Designing a minibinder for a DUF3102 domain-containing protein

The binder covers a mostly helical surface of this Acetobacteraceae protein, where arginines lie among tyrosines and aliphatic side chains. The binder, 92 residues long, meets it with strands and loops.

Target sequence: MSRRLKLDAPPPAVLIEGDARVQALQSARTEPQRPEDYVSEISRLWSRAQGAFLEIGRLLIRAKDKLPHGMYVAAVEAELPFSSRTAYQLREAARWTMAGPVPLERLPGSYSTIYLLSTLEQPIFEAAEKEGLIRPELKRAELIEWRRKRIRGADLMIEKRDRLERLRRERARIEEEIRQLESELKQGE

Starting binder: MSKFEKLFLEVAKNAKSLEELIEILSKIDYKKARKKLKKTDEGYILTLESSKSGLQQFFLDKKLRLEQIMYGDKIYDIEFKDGKYKLTSVSN

Co-folded model of the target and the binder:
Amino acid sequence: MSRRLKLDAPPPAVLIEGDARVQALQSARTEPQRPEDYVSEISRLWSRAQGAFLEIGRLLIRAKDKLPHGMYVAAVEAELPFSSRTAYQLREAARWTMAGPVPLERLPGSYSTIYLLSTLEQPIFEAAEKEGLIRPELKRAELIEWRRKRIRGADLMIEKRDRLERLRRERARIEEEIRQLESELKQGE
Amino acid sequence: MSKFEKLFLEVAKNAKSLEELIEILSKIDYKKARKKLKKTDEGYILTLESSKSGLQQFFLDKKLRLEQIMYGDKIYDIEFKDGKYKLTSVSN
């Protein structure tokens, strides 16, 4: 994790919120007493850890942009405790958050969920936004199931359109047969 | 590793091109799967998505070797060595 620069005079600890590891150490000094206190502190530490992954992604983007490709791979990615594919996902999640289609405070915490959001085609992303799917509590599994249901719905609509087309062709065949019989009956007069 | 994942890995080692790999994977699992291919600096990402199996992503290097599978909540890291794929880790 890159070291963050303090701009001008460092603000109070509340304003140094980007370094989850520092904030985690600070919170560990106070022993929780009640179950809700444990949940609160664990949740806060979890959120900081998730934010650190986006910071890692942003730093990976800068390293990749500033270093020759071979050097970035050999001297940076190869030395990290995660795969190049994890590095790719971290970069893509971070890049997407920097493009800003959704404010950070409304995004899920997990970088892998954010990565999946970044892969949505524009119409599908717009549908997700309209339906309120994109929120901090969004889980990766929920996003996958939501996508799955949309495909099921689209498949059903295609099936209905195909059935309607078949019915229309049959109707045309029946109507032609009726016309033919009507013509034959008039001639037999 | 699930039976499904083992079948994918076995079939993938026989593919000679990216197009063949996509075709083989599609025939084995999902006739109606929506398919998307993305080229990256690191190789390729094949995405398959269907109403039955949900989202699956396959990460390939530039030599078309499978390196990672994302299936459901699981991420499977894979190594190709001596003509065989080996699962090296599973994560969420």

Nothing here is measured: the structures are computed, and every binding outcome is inferred from them. Each round mutates the baseline, the best binder so far, which stands unless a replacement is stated.

1. Problem: Does F59L strengthen the binder's hold on the target? Solution: No, predicted binding is far weaker. Binder F59, on strand 3, lies against target R85 and Y88; with leucine, no reliable complex emerges. The broad aromatic ring probably supports these flat side chains in a way leucine cannot.

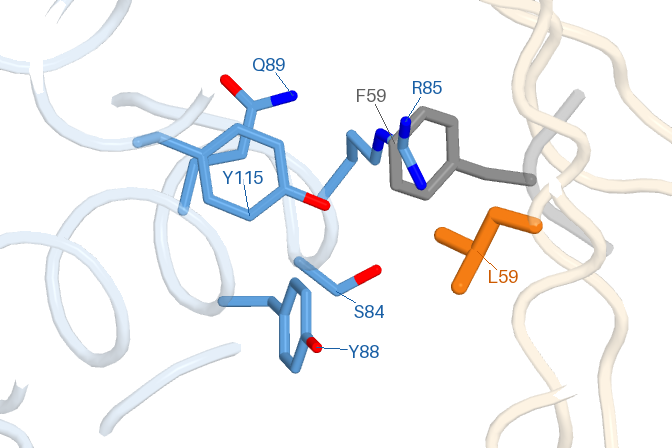
F59L near target R85 and Y88, with the old side chain gray, the new one orange and target residues blue. In every panel, a dashed line is a polar contact in that particular model; the text goes by what most predictions agree on, which may be fewer bonds.

2. Problem: Is complex formation favored or disfavored by G72R? Solution: Neither, by prediction. The loop glycine's backbone hydrogen bond to target R140 disappears, the arginine only grazes target I144, and binder M70 leaves target Q89. These contacts seem dispensable here.

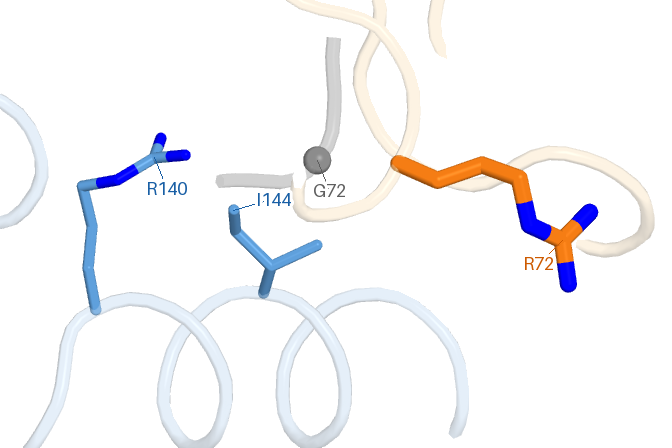
G72R with target R140 and I144.

3. Problem: Following E49R, how does the binder compare with the baseline? Solution: It is predicted to bind far worse. Binder E49, on strand 2, forms a salt bridge with target R147 and also rests against target I151. The variant has no trustworthy docked position, plausibly because its new positive charge repels the target's arginines.

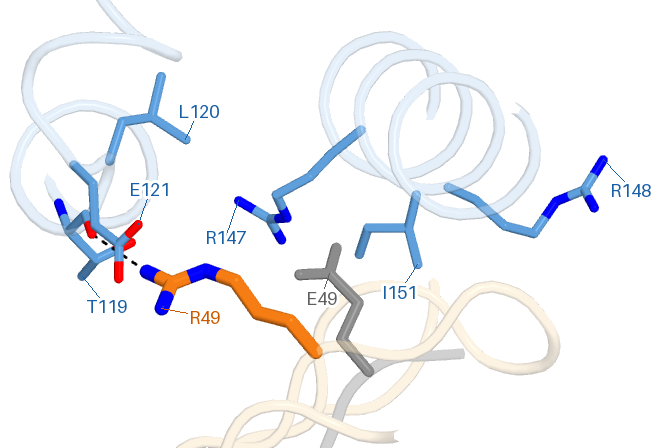
E49R with target R147, R148 and I151.

4. Problem: Would the D73S, K74E variant bind less well than the baseline? Solution: No, it is predicted to bind far better, and becomes the baseline. Loop residue 73 goes from skimming target R140 and A141 to a backbone hydrogen bond with the first and packing with the second. Binder M70, I75 and D77 gain contacts with target Y115, R140 and S83, respectively, though binder K52 loses its bond to target R148. Residue 74, on strand 5, only brushes target R140 either way. Its charge reversal may suit this positive patch, but neither mutation is tested alone.

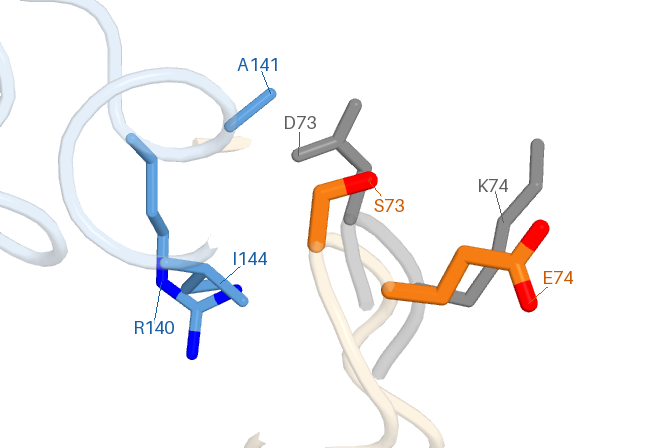
D73S and K74E with target R140, A141 and I144.

5. Problem: Do S50F and L60M strengthen the binder's hold? Solution: No, modelled binding weakens. Loop residue 50 stays marginal to target R148, and residue 60, on strand 3, keeps its backbone hydrogen bond to target R85. Binder E42 moves near the like-charged target E77, but the contacts offer no clear explanation.

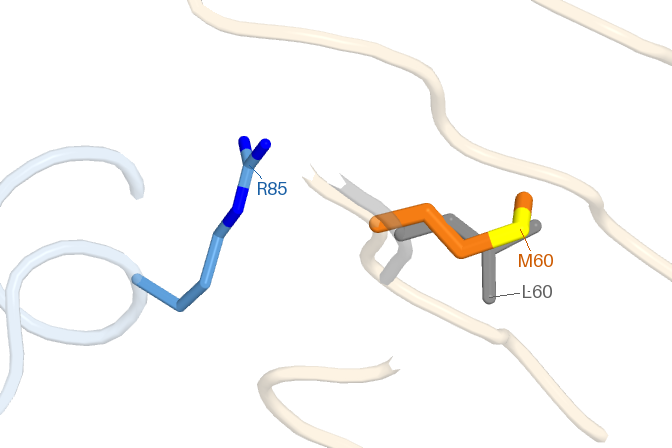
L60M with target R85.

6. Problem: Is complex formation favored or disfavored by S73D and T88I? Solution: Strongly disfavored, in the prediction. Aspartate keeps serine's contacts and adds a salt bridge to target R140, while binder residue 88, on strand 6, has no stable target contact in either form. However, binder M70 loses target Q89 and Y115, and binder D77 loses target S83. A new salt bridge evidently does not guarantee a better design.

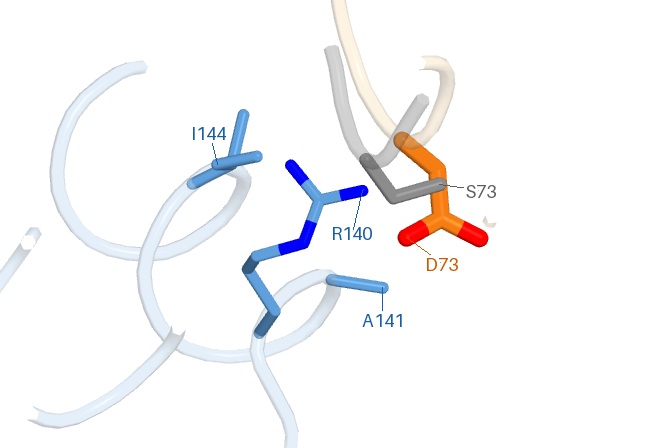
S73D with target R140, A141 and I144.

7. Problem: Following E42D and S89G, how does the binder compare? Solution: Its predicted binding is far worse. The shorter loop acid keeps the salt bridge to target R91 but drops a backbone hydrogen bond to target R85, as does binder L60. Binder L55 and M70 also lose packing. Binder residue 89 makes no lasting target contact, though glycine might loosen strand 6.

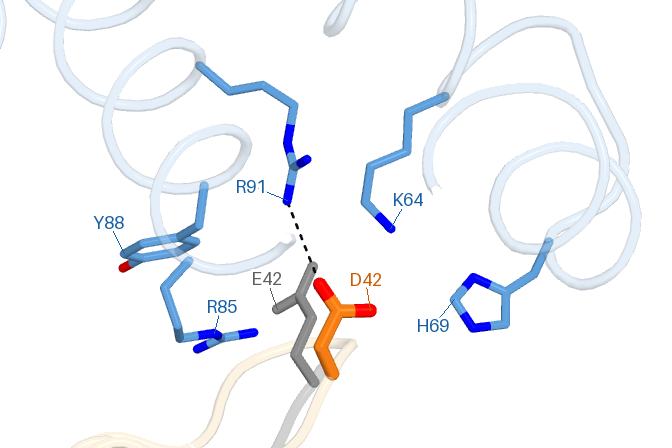
E42D with target R85, Y88 and R91.

8. Problem: Would the E42D, S91L variant bind less well? Solution: No, about as well, by prediction. This time aspartate keeps the backbone bond to target R85 and loses the bridge to target R91. Binder loop residue 91 just brushes target Y111, before and after. E42D can therefore be tolerated, which casts suspicion on S89G, or the combination, in round 7.

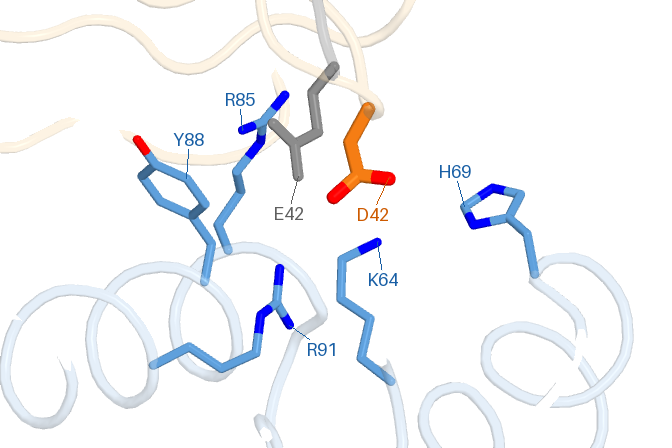
E42D with target K64, R85 and R91.

9. Problem: Do Q57M and S73D strengthen the binder's hold? Solution: Yes, predicted binding improves, giving a new baseline. On strand 3, glutamine hardly reaches target Y115, whereas the flexible, nonpolar methionine settles against its ring. Aspartate again bridges to target R140, and binder L55 regains target R147. Credit cannot be divided, but S73D alone now seems an unlikely cause of the decline in round 6.

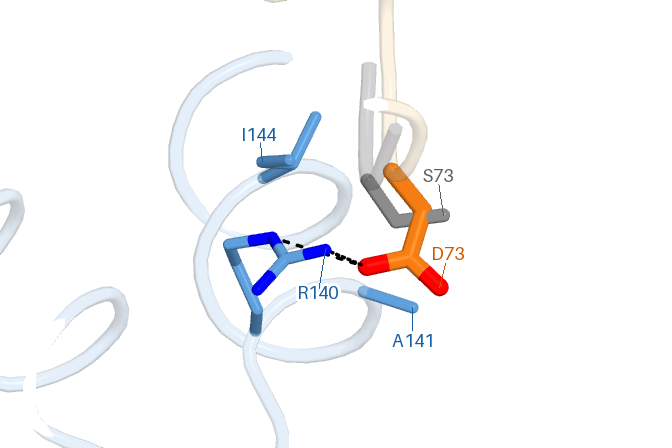
S73D with target R140 and A141.

10. Problem: Is complex formation favored or disfavored by E49M and E74D? Solution: Neither; the prediction hardly moves. Methionine gives up the salt bridge to target R147 but still lies along that residue and target I151. Binder residue 74 stays acidic and peripheral. The bridge looks optional, suggesting that round 3 reflects arginine's arrival more than glutamate's loss.

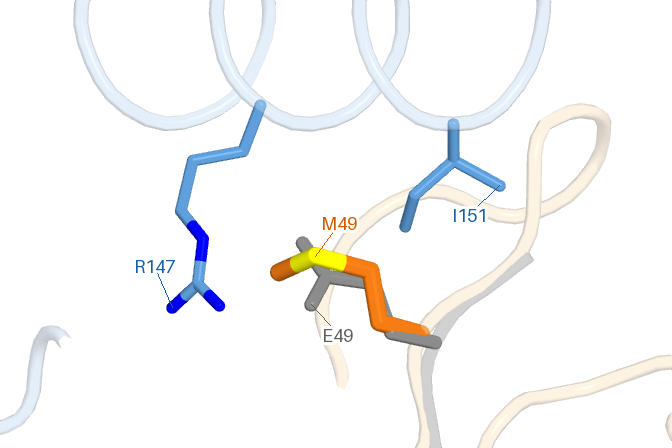
E49M with target R147 and I151.

11. Problem: Following Y44F and K52E, how does the binder compare? Solution: It is expected to bind comparably. Residue 44, on strand 2, grazes target R85 with or without its hydroxyl. Loop residue 52 bonds to target R148 through the backbone in both forms, which may be why reversing its charge matters little.

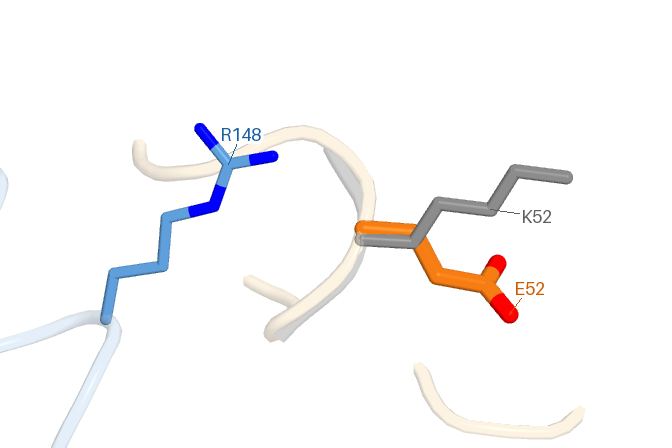
K52E with target R148.

12. Problem: Would the G54Y, G72F variant bind less well? Solution: Yes, far less well, as modelled. Both loop glycines have only glancing contacts, and neither ring finds a firm partner. The binder shifts, gaining some packing around target R85 and Y88 while its L55 loses target L116, I144 and R147. Since position 72 tolerates arginine, crowding at 54 is a reasonable but untested suspect.

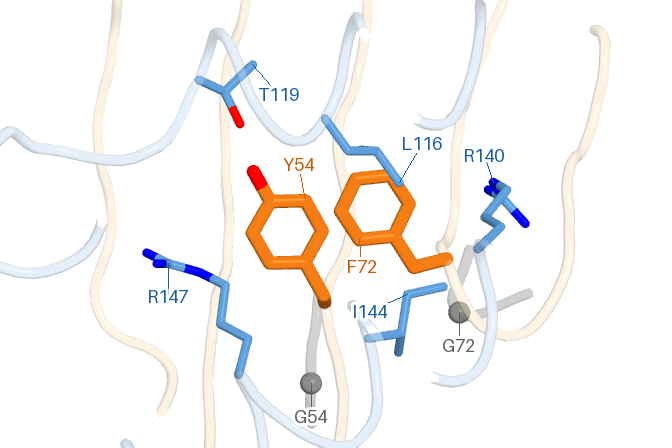
G54Y and G72F with target L116, I144 and R147, the old binder laid onto the new pose.

13. Problem: Does T40D strengthen the binder's hold? Solution: Yes, it strengthens predicted binding and is carried forward. The loop threonine only skims target R85 and Y88, while aspartate forms a salt bridge with that arginine. Binder E42 and E67 also gain packing with target Y88 and R85, respectively. These gains apparently outweigh binder E42's approach to the like-charged target E77.

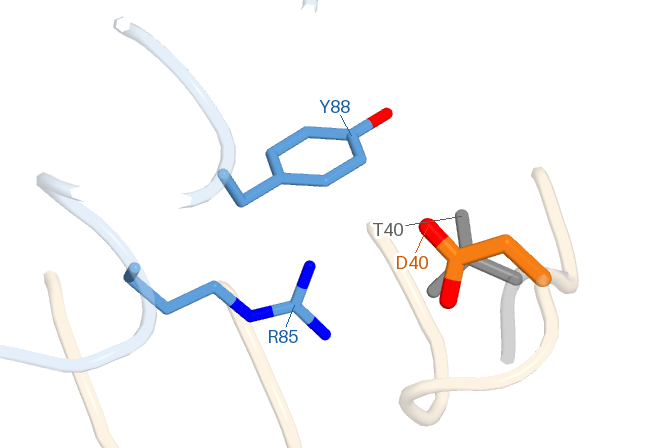
T40D with target R85 and Y88.

14. Problem: Is complex formation favored or disfavored by E67V? Solution: Heavily disfavored, by prediction. Binder E67, on strand 4, hydrogen-bonds to target S84 and lies along target R85 in a salt bridge. Short, nonpolar valine can supply neither polar interaction, which probably explains why no dependable complex is found.

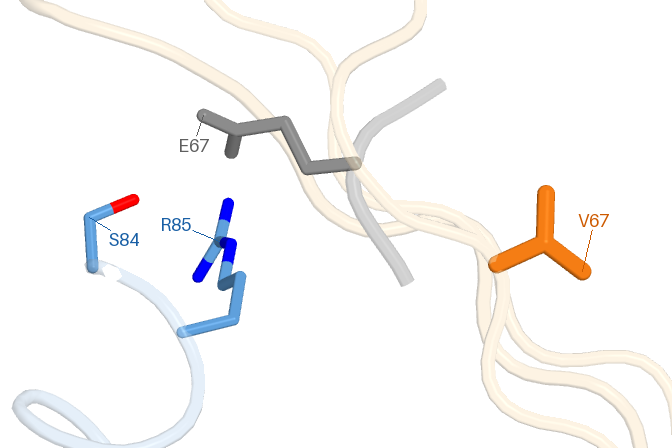
E67V with target S84 and R85, the variant laid onto the earlier design's pose.

15. Problem: Following E49M and L60I, how does the binder compare? Solution: Its computed binding is comparable. Methionine loses the salt bridge and now merely grazes target R147 and I151, while binder R34, K52 and L55 shed contacts nearby. Isoleucine preserves the backbone bond to target R85. Again, position 49 seems able to do without its charge.

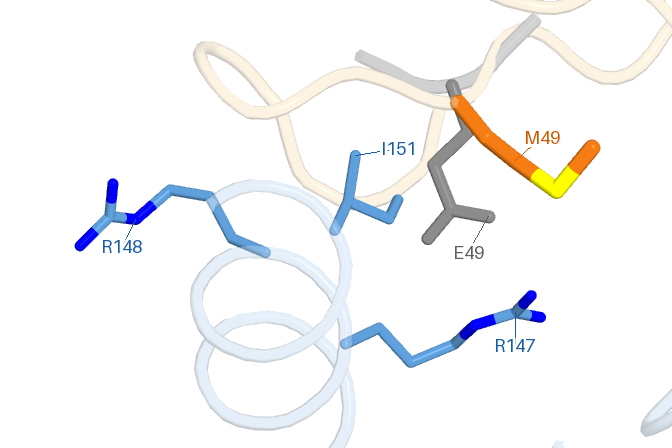
E49M with target R147, R148 and I151.

16. Problem: Would the M57P, Q68R variant bind less well? Solution: Yes, predicted binding falls. Proline trades target Y115 for target L116 and, lacking a backbone NH, may disturb strand 3. On strand 4, arginine keeps glutamine's hydrogen bonds to target T86 and Q89 and adds target S83, but places positive charge beside target R85. Either mutation could be responsible.

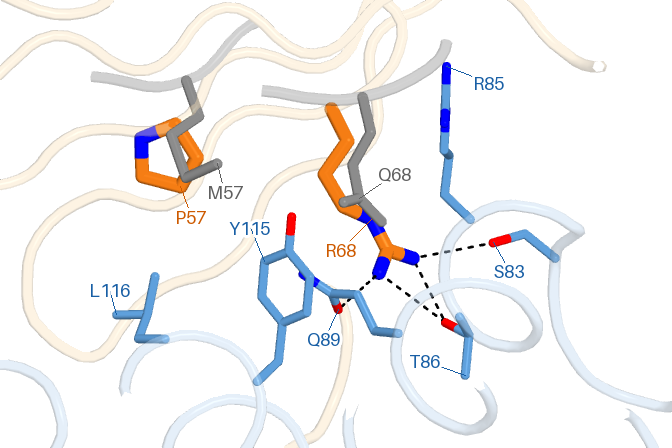
M57P and Q68R with target R85, Q89, Y115 and L116.

17. Problem: Do F59E and D73K strengthen the binder's hold? Solution: No, predicted binding is far weaker. Glutamate keeps phenylalanine's contacts with target R85 and Y115 and adds a salt bridge and hydrogen bonds. Lysine loses the bonds to target R140 and A141, and binder M70 leaves target Q89 and Y115. Losing the ring, as in round 1, and facing arginine with lysine are both plausible costs.

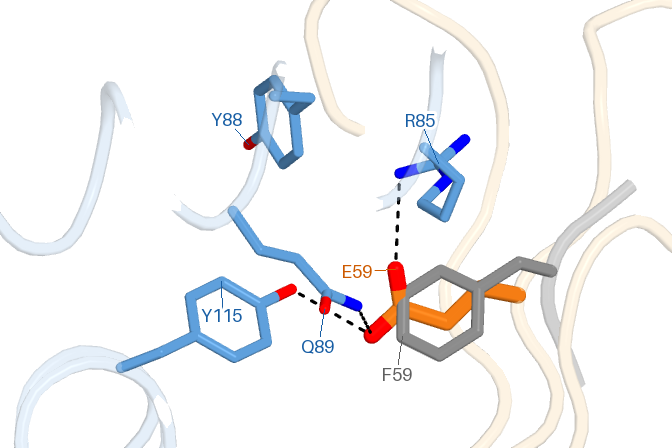
F59E with target R85, Q89 and Y115.

The best design comes from round 13 and is predicted, with a confidently modelled interface, to bind far better than the start. It carries T40D, Q57M and K74E, with position 73 back at aspartate.

Final binder: MSKFEKLFLEVAKNAKSLEELIEILSKIDYKKARKKLKKDDEGYILTLESSKSGLQMFFLDKKLRLEQIMYGDEIYDIEFKDGKYKLTSVSN

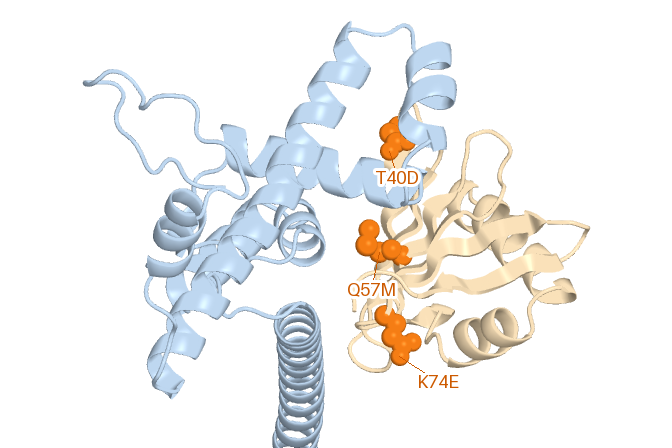
The final complex, with the target pale blue, the binder pale orange and side chains that differ from the start as orange spheres.

What does this target want? Around target R85, the predictions favor a binder with acids at 40 and 67 and phenylalanine at 59. Nonpolar binder residues complete the interface: M57 and M70 against target Y115, and L55 against target L116 and I144. Near target R140, they favor serine or aspartate at binder position 73 and an acid at 74, though these are tested only in paired mutations. Binder position 49 accepts glutamate or methionine.

The predictions argue against leucine at binder position 59, valine at 67 and arginine at 49. Less certainly, they discourage positive charge at 68 or 73, bulk at 54, and proline or glycine at strand positions 57 and 89, respectively. Above all, they favor negative charge beside the target's arginines with the aromatic and nonpolar packing left intact.